Mutational analysis of an antibody Fv against a bacterial DNA-binding protein

The target, a bacterial DNA-binding protein (residues unprefixed): MTLQELINMKPRPMRVKVTDAAAIMEVNPRFLQMGLQQGKFPFGCGVEMKEWSYYINTERFIRYMTGQTICSKW

The starting Fv (heavy chain H: and light chain L:, each numbered sequentially): VH: EVKLDETGGGLVQPGRPMKLSCVASGFTFSLVTMNWVRQSPEKGLEWVAQIGIEYYDSETYYSDSVKGRFTISRDDSKSSVYLQMNNLRVEDMGIYYCTGGPPFREYWGQGTSVTVSS VL: DVVMTQTPLSLPVSLGDQASISCRSSQSLTDSNGYTYFRWYLQKPGQSPKVLIYKASTRKSGVPDRFSGSGSGTDFTLKISRVEAEDLGVYFCSQEKYLPITFGGGTKLEIK

Co-folded model of the target and the binder:
């Protein structure tokens, strides 16, 4: 999946799968998972229970990948 | 290879206009939010303006020091971003860079010089 | 506007020394999720600034591991464990949490 394909999806998904996000970022999925576990990305999180579970918010991910500044005073 | 190439700088008298251009290559320009940042010895690095992608309705943002005088625009078919600078002041002089990209691959042009002098 | 205060303004070193540069913000740059909207740049003579470190501590690809960033909230530090000639130039901090994006005044790393 490419970033343009994600942007053009209708309806746009509320979340992005780790494998799709990793492909768009051109990184190994494990690298993305480790970054989510460590709070290294503004677009998602990991929650540890018995196993790790991951969440990637679509709008925040697109904002991050396009370089849009996040501002609390917008 | 990513390149950002600014042009249009030069010498201008106070109160006059000038337009800067930045041509991009080596990445999908239409998916990148673009900025202008300027640098002077007196004020250092200053963010000037930002323009979003079409997904964000190409929304624009300006520093207070240039709001109402400067207009940022883009033409995705030409992979270009522009800065129209009206009513230039001495405090606007400096090197103007176009920049864009997410934090892990942010790119800067080499800059174009703007001199505002009587 | 968020004020970014760098110290020192000039840092003379000998090659091989450790160097340390400080940056303080007038407001917290760390959000409730622990994400920090802070970068370090290096500008070599005659060049545009280039990102060294983003998210306060994450080195950009290709940046040597002798560079390390630390800090959260309002206090940030860049350390260079063994300064090399290619490290000379002006270092800037910046914040991207709030518009306007703001930069520190710079720290010139130079040979004594």
């Amino acid at each position: 999946m490419t970033l343009q394909e994600l942007i053009n999806m209708k309806p746009r998904p509320m979340r992005v799968k780790v494998t799709d996000a990793a492909a768009i970022m051109e990184v190994n999925p494990r690298f993305l998972q480790m970054g989510l576990q460590q709070g290294k990305f503004p677009f998602g999180c990991g929650v540890e229970m018995k196993e790790w579970s991951y969440y990637i918010n679509t709008e925040r991910f697109i904002r991050y990948m396009t370089g849009q500044t996040i501002c609390s005073k917008w | 290879e990513v390149k950002l190439d600014e042009t249009g700088g030069g010498l201008v008298q106070p109160g006059r206009p000038m337009k800067l251009s930045c041509v991009a290559s080596g990445f999908t320009f239409s998916l990148v939010t673009m900025n202008w940042v300027r640098q002077s010895p007196e004020k250092g690095l200053e963010w000037v303006a930002q323009i979003g992608i079409e997904y964000y309705d190409s929304e624009t943002y300006y520093s207070d020091s240039v709001k109402g005088r400067f207009t940022i625009s883009r033409d995705d078919s030409k992979s270009s971003v522009y800065l129209q600078m009206n009513n230039l002041r001495v405090e606007d002089m400096g090197i103007y860079y176009c920049t864009g990209g997410p934090p892990f691959r942010e790119y800067w042009g080499q800059g174009t010089s703007v001199t505002v002098s009587s | 506007d968020v004020v970014m205060t760098q110290t020192p303004l000039s840092l003379p070193v000998s090659l091989g020394d450790q160097a340390s540069i400080s940056c303080r913000s007038s407001q917290s740059l760390t959000d409730s999720n622990g994400y920090t909207y802070f970068r370090w740049y290096l500008q070599k003579p005659g060049q545009s600034p280039k990102v060294l470190i983003y998210k306060a501590s994450t080195r950009k690809s290709g940046v040597p591991d002798r560079f390390s960033g630390s800090g959260s909230g309002t206090d940030f530090t860049l350390k260079i464990s063994r300064v090399e000639a290619e490290d000379l130039g002006v270092y800037f901090c910046s914040q991207e949490k709030y518009l306007p994006i703001t930069f520190g005044g710079g720290t010139k790393l130079e040979i004594k």

All structures and changes in binding described here are computed predictions, not measurements.

(1) With leucine in place of L:Glu96, in CDR-L3, predicted binding is unchanged. Both side chains only graze Thr69, so exchanging a carboxylate for a hydrocarbon alters little at the interface. The starting design remains the parent.

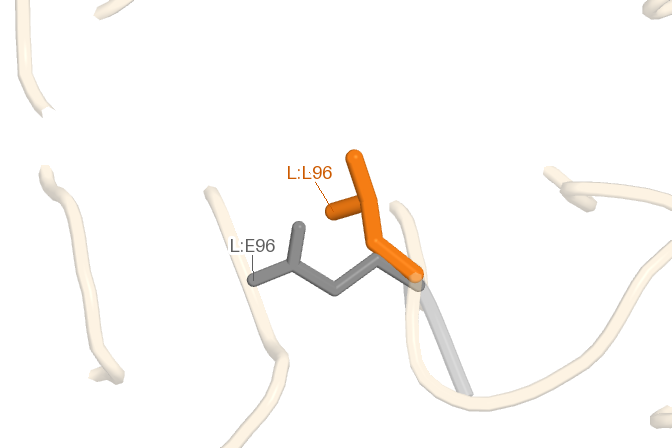
Leucine in place of L:Glu96, with the old side chain gray, the new one orange, and no target residue (blue in other close-ups) near enough to draw. Dashes in these pictures mark polar contacts in a single prediction; a bond that most other predictions lack is treated as absent in the text.

(2) Leucine in place of H:Tyr55 (CDR-H2) and asparagine in place of L:Tyr35 (CDR-L1) leave predicted affinity about level. H:Tyr55 lies against Ile7, Arg12 and Ile62 and hydrogen-bonds to Arg12 and Glu59, whereas leucine reaches only Ile7. L:Tyr35 covers the Lys40–Pro42 loop, of which asparagine retains only Pro42. A new hydrogen bond from H:Arg105 to the Met25 backbone may compensate, but the contacts do not fully explain this tolerance. Neither mutation is kept.

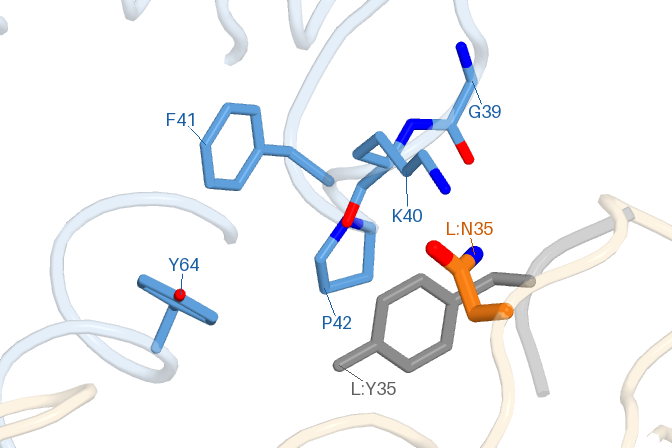
Asparagine in place of L:Tyr35, with target residues Gly39 to Pro42 and Tyr64.

(3) Lysine in place of H:Arg105, in CDR-H3, is expected neither to help nor to hurt. The positive charge is conserved, and neither residue makes a lasting contact with the target. The parent stands.

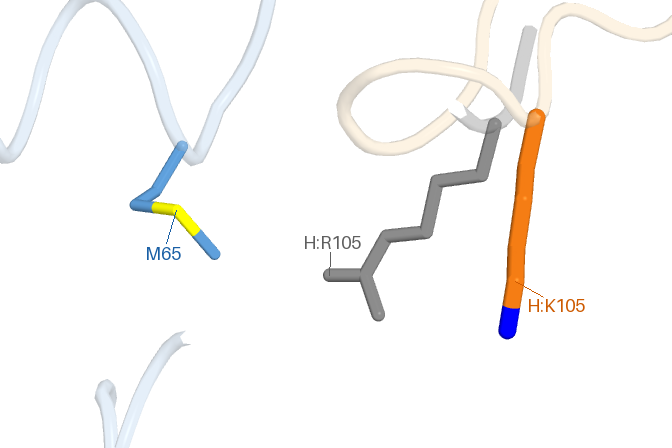
Lysine in place of H:Arg105, near target Met65.

(4) The mutant with asparagine in place of H:Arg105 and valine in place of L:Ile101 (CDR-L3) is about as likely to bind as the parent, by the model. H:Asn105 also stays clear of the target, suggesting that the charge here is dispensable. Valine, like isoleucine, merely brushes Thr69. L:Tyr37 gains contact with Ile70 to no evident benefit, and the mutant is set aside.

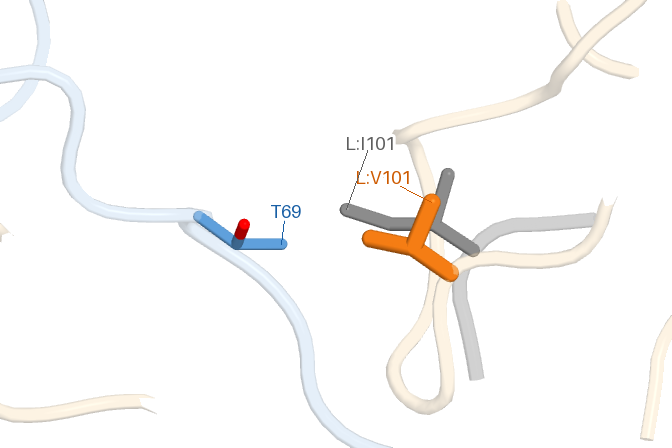
Valine in place of L:Ile101, beside target Thr69.

(5) With glutamate in place of L:Asp31, in CDR-L1, predicted affinity is higher. Aspartate has no stable partner, but glutamate forms a salt bridge with Arg60 on a target helix. Since the charge is the same, the extra methylene probably supplies the necessary reach. Nearby, L:Asn33 gains a hydrogen bond to the Phe41 backbone. This mutant becomes the parent.

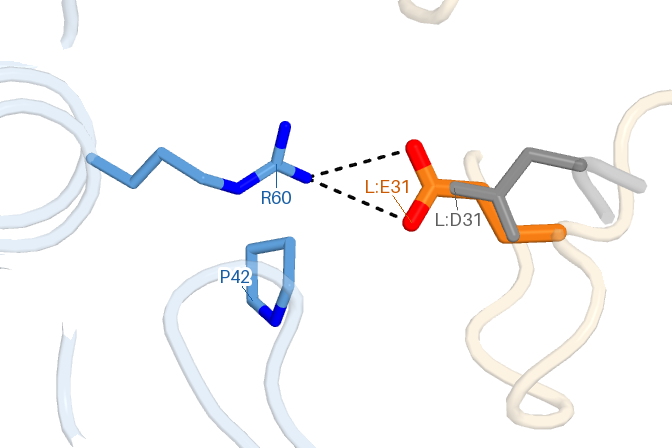
Glutamate in place of L:Asp31, with target Pro42 and Arg60.

(6) Histidine in place of H:Ile53 (CDR-H2), together with histidine in place of L:Asn33 (CDR-L1), is expected to hurt severely. In the parent, the isoleucine rests on Thr66 and the asparagine bonds to the Phe41 backbone. The mutant cannot be placed on the target with confidence, so its contacts are unknown. A rigid imidazole may fit poorly at either site, and both mutations are discarded.

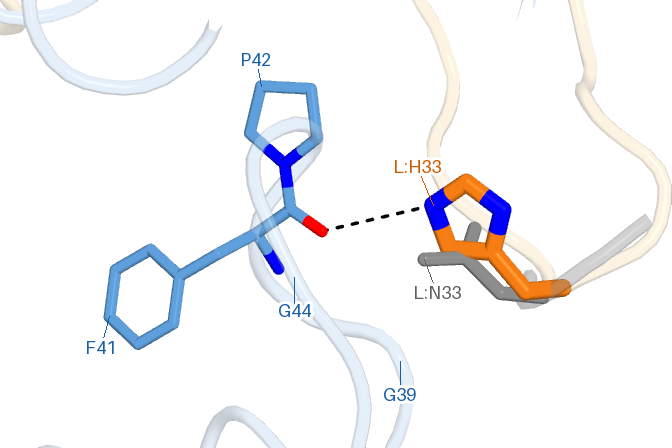
Histidine in place of L:Asn33, with target Gly39, Phe41, Pro42 and Gly44.

(7) With alanine in place of H:Gly52 and serine in place of H:Tyr56, both in CDR-H2, predicted binding is improved. Alanine, like glycine, only skims Gln68. Serine gives up the tyrosine's packing against Arg63 and Gln68 and its hydrogen bond to the Arg63 backbone. The H:Thr33–Gln68 and H:Tyr55–Glu59 hydrogen bonds also disappear, while L:Asn33 gains one to the Gly44 backbone. These contacts hardly explain the gain; alanine may stiffen the loop, or serine relieve crowding. Both mutations enter the parent.

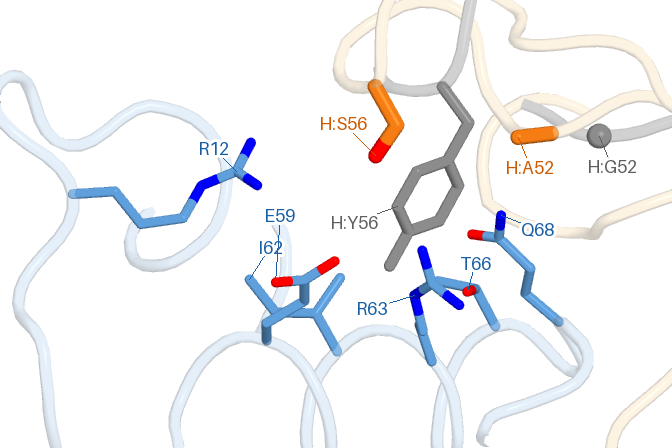
Serine in place of H:Tyr56 and alanine in place of H:Gly52, with target residues including Arg63, Thr66 and Gln68.

(8) Glutamine in place of L:Gly34 (CDR-L1) and arginine in place of L:Tyr98 (CDR-L3) make the Fv less likely to bind, by the model. Contact between L:34 and Gly39 stays marginal, but the neighbouring L:Asn33 loses its bond to Gly44. The tyrosine ring lies against Cys71, whereas arginine only glances off Thr69 and Ser72. Lost ring packing or lost glycine flexibility could be responsible, and the parent is retained.

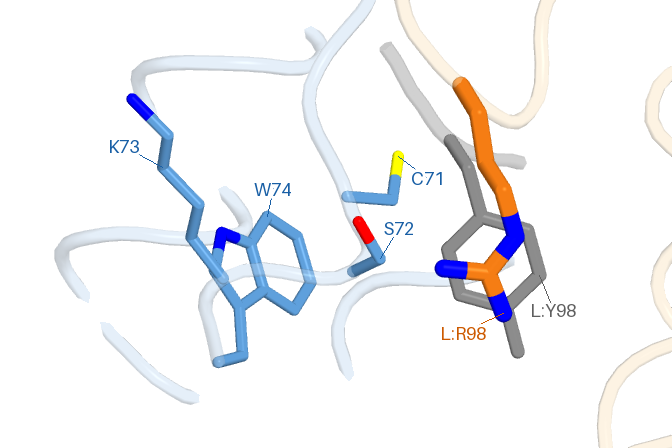
Arginine in place of L:Tyr98, with target residues Cys71 to Trp74.

(9) For serine in place of H:Pro102 (CDR-H3) with isoleucine in place of L:Tyr35, predicted affinity is far lower. Proline lightly touches Tyr64, Met65 and Gly67, and serine only the latter two. Isoleucine still covers Lys40–Pro42 but lacks the tyrosine's main-chain hydrogen bond with Gly39. The L:Glu31 salt bridge and the L:Asn33 hydrogen bonds vanish, despite a new bridge from H:Glu59 to Arg63. CDR-L1 thus appears to lose its seating, although mutant 2 shows that L:Tyr35 can be replaced in another setting. Neither mutation is adopted.

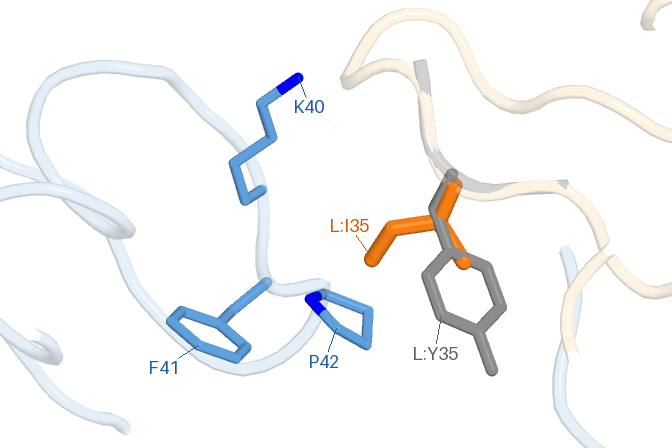
Isoleucine in place of L:Tyr35, with target Lys40, Phe41 and Pro42 and the parent overlaid on the mutant's pose.

(10) With methionine in place of H:Ile53 and leucine in place of L:Asn33, predicted binding is sharply reduced. Methionine keeps contact with Thr66 but loses Ile7. Leucine resembles asparagine in shape, yet its side chain cannot hydrogen-bond to the Phe41 and Gly44 backbone, and it sits only loosely by Gly39 and Gly44. Exposed backbone plausibly needs a polar partner, but as in mutant 6 the two positions cannot be separated. The parent stays.

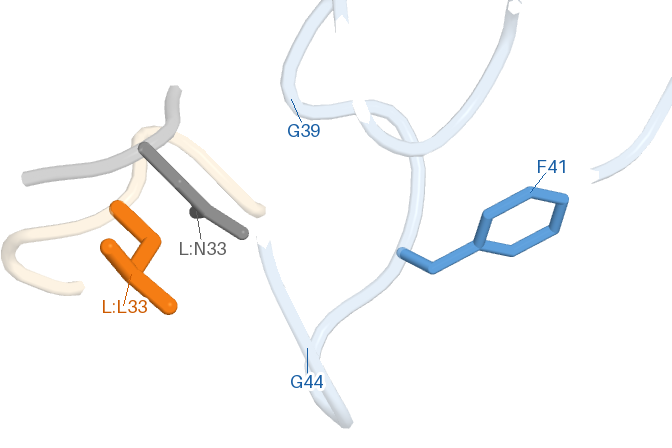
Leucine in place of L:Asn33, with target Gly39, Phe41 and Gly44.

(11) Asparagine in place of H:Leu31 (CDR-H1) and leucine in place of H:Phe104 (CDR-H3) make no appreciable difference to predicted affinity. H:Leu31 has only faint contact with the target's N-terminal helix, Met65 and Thr66, so there is little to lose. H:Leu104 engages Tyr64 less closely than phenylalanine does, apparently at little cost. The pair is not carried forward.

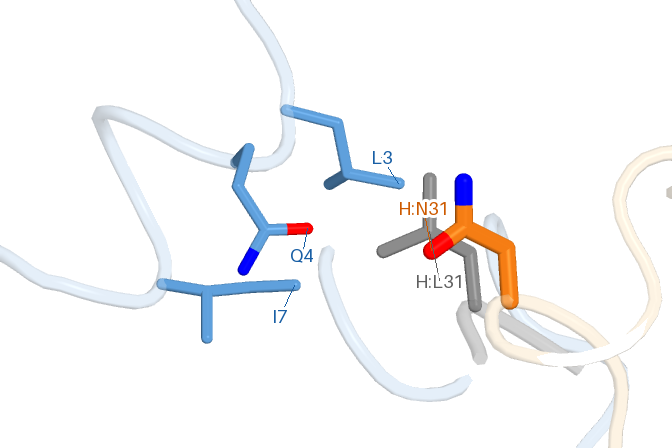
Asparagine in place of H:Leu31, with target Leu3, Gln4 and Ile7.

(12) Isoleucine in place of H:Thr33, in CDR-H1, is expected to hurt greatly. Both residues make a main-chain hydrogen bond with Thr66 and lie against Gly67 and Gln68. Threonine also bonds through its hydroxyl to the Thr66 backbone, where isoleucine can only pack. A larger, nonpolar group probably suits this tight helix end poorly, and the L:Asn33–Gly44 bond is lost as well. Threonine is retained.

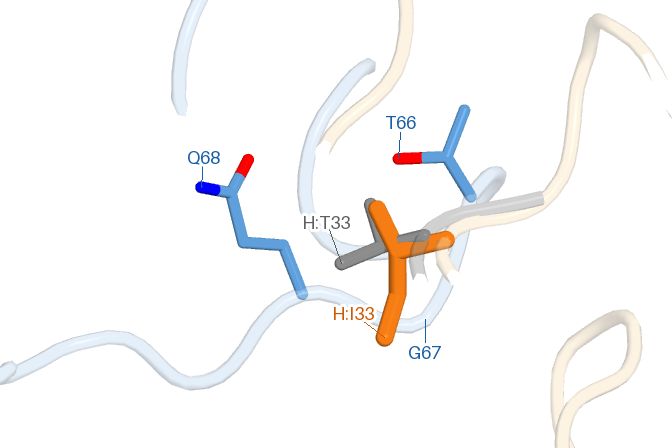
Isoleucine in place of H:Thr33, with target Thr66, Gly67 and Gln68.

(13) With asparagine in place of H:Pro102 and isoleucine in place of H:Pro103, predicted affinity is lower. Asparagine adds a hydrogen bond to the Met65 backbone, and isoleucine preserves the contact with Tyr64, so the contacts do not account for the decline. The prolines may hold CDR-H3 in a suitable shape, which would also fit mutant 9. Both remain in the parent.

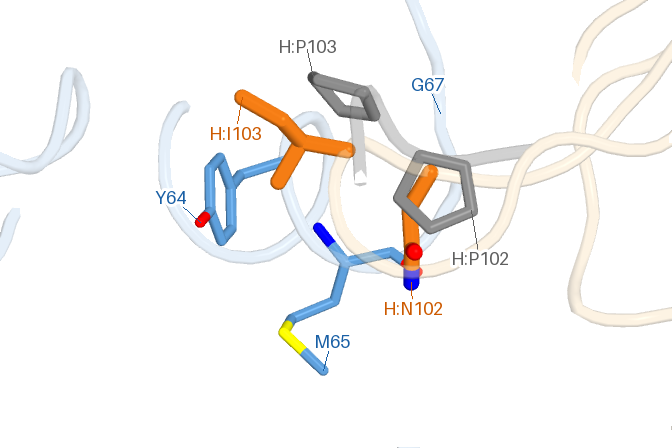
Asparagine in place of H:Pro102 and isoleucine in place of H:Pro103, with target Tyr64, Met65 and Gly67.

(14) Serine in place of L:Glu31 reduces predicted binding. Short and uncharged, it loses the salt bridge with Arg60 and finds no other partner. Taken with the original aspartate, this suggests that the position needs both negative charge and length. Glutamate stays.

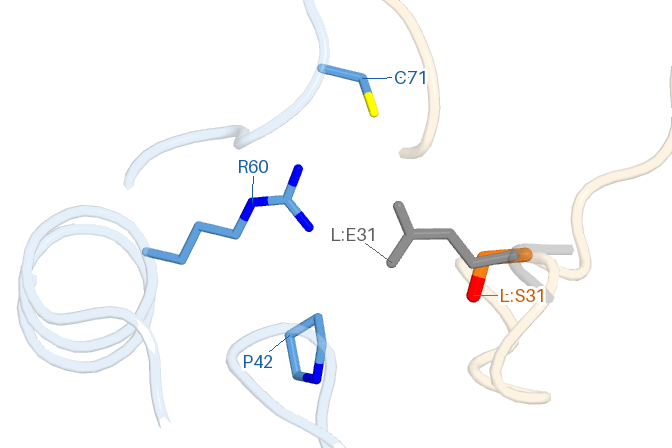
Serine in place of L:Glu31, with target Pro42, Arg60 and Cys71.

(15) The mutant with tyrosine in place of H:Phe104 and leucine in place of L:Ile101 is more likely to bind, by the model. Tyrosine maintains the aromatic contact with Tyr64, and leucine remains at the fringe of Thr69. Elsewhere, H:Ser56 gains a hydrogen bond to Gln68 and the H:Tyr55 backbone one to Arg12, while H:Thr33 loses its side-chain bond to Thr66. A subtle reseating may be responsible, but neither mutation can be credited alone. This mutant is the new parent.

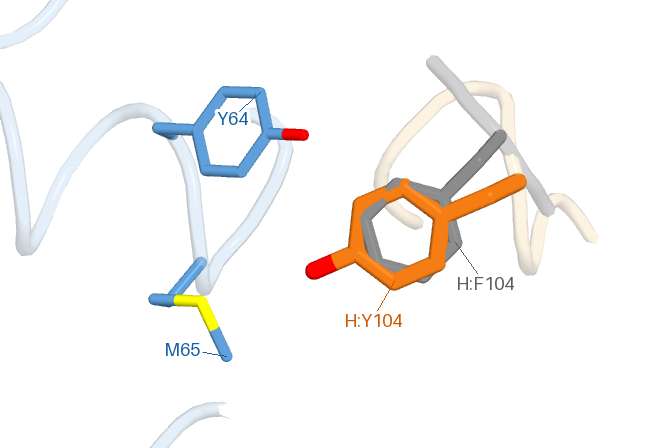
Tyrosine in place of H:Phe104, with target Tyr64 and Met65.

(16) Glycine in place of H:Glu106 (CDR-H3) and aspartate in place of L:Ser57 (CDR-L2) are together expected to hurt. Neither position holds the target before or after, so the effect is presumably indirect. H:Pro102 loses contact with Gly67 as H:Pro103 settles against Tyr64, suggesting that glycine lets CDR-H3 shift. The mutant is dropped.

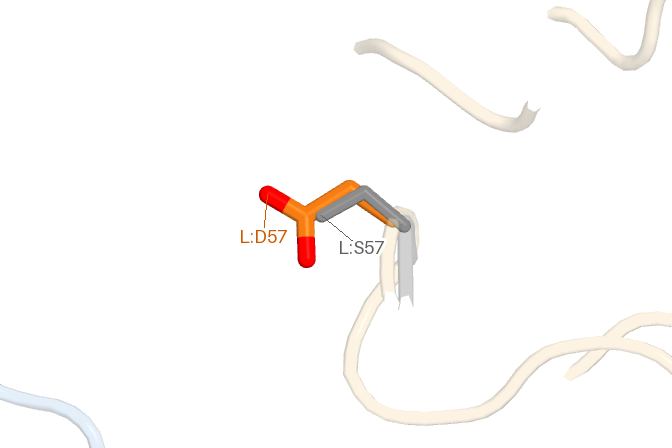
Aspartate in place of L:Ser57, with no target residue close enough to appear.

(17) When glycine in place of H:Glu106 is combined with glutamine in place of L:Tyr98, predicted affinity is much lower. The same CDR-H3 contacts shift, and glutamine keeps a slight contact with Thr69 but loses the tyrosine's light touch on Cys71. The steeper fall than in mutant 16 hints that the ring matters, in keeping with mutant 8, though so small a contact change explains little. The parent is kept.

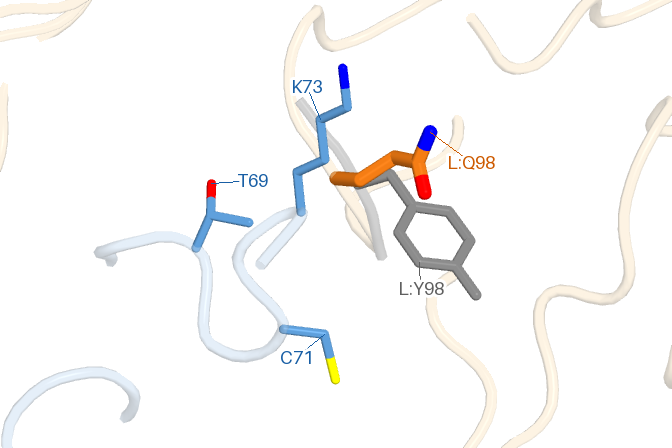
Glutamine in place of L:Tyr98, with target Thr69, Cys71 and Lys73.

The best design overall is mutant 15, which carries L:Glu31, H:Ala52, H:Ser56, H:Tyr104 and L:Leu101. Its predicted binding is greatly improved over the starting design, and its interface is modelled with moderate confidence.

Its sequence is: VH: EVKLDETGGGLVQPGRPMKLSCVASGFTFSLVTMNWVRQSPEKGLEWVAQIAIEYSDSETYYSDSVKGRFTISRDDSKSSVYLQMNNLRVEDMGIYYCTGGPPYREYWGQGTSVTVSS VL: DVVMTQTPLSLPVSLGDQASISCRSSQSLTESNGYTYFRWYLQKPGQSPKVLIYKASTRKSGVPDRFSGSGSGTDFTLKISRVEAEDLGVYFCSQEKYLPLTFGGGTKLEIK

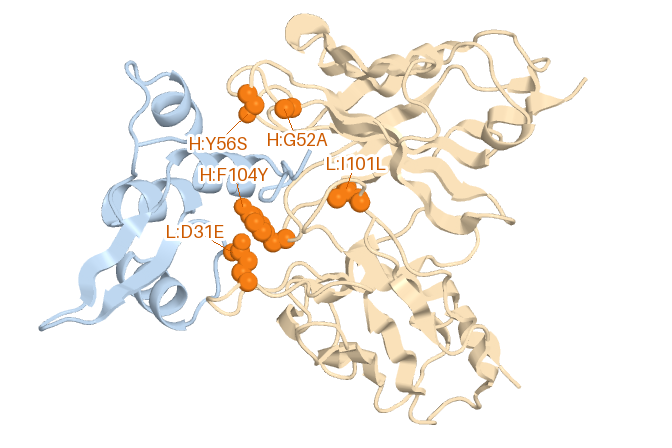
The final complex, with the target pale blue, the binder pale orange and side chains that differ from the start as orange spheres.

Against this target, the predictions favor a long acidic side chain at L:31 to reach Arg60 and a small polar one, threonine, at H:33 beside Thr66–Gln68. These are the preferences established by single mutations. Paired mutations further suggest asparagine at L:33 for the backbone around Phe41, isoleucine at H:53 against Thr66, proline at H:102 over Gly67, and tyrosine at L:98 near Cys71. H:Ala52 with H:Ser56, and H:Tyr104 with L:Leu101, are favored as pairs, with the serine bonding to Gln68 and the tyrosine lying against Tyr64. H:Tyr55 and L:Tyr35 cover the Ile7–Arg12–Ile62 patch and the Lys40–Pro42 loop, although neither appears indispensable.

The predictions disfavor shortening L:Glu31, placing a bulkier hydrophobe at H:33, and replacing H:Ile53 and L:Asn33 together. Removing the CDR-H3 prolines or introducing glycine at H:106 also warrants caution, since a binder seems to need well-shaped loops here more than it needs additional contacts.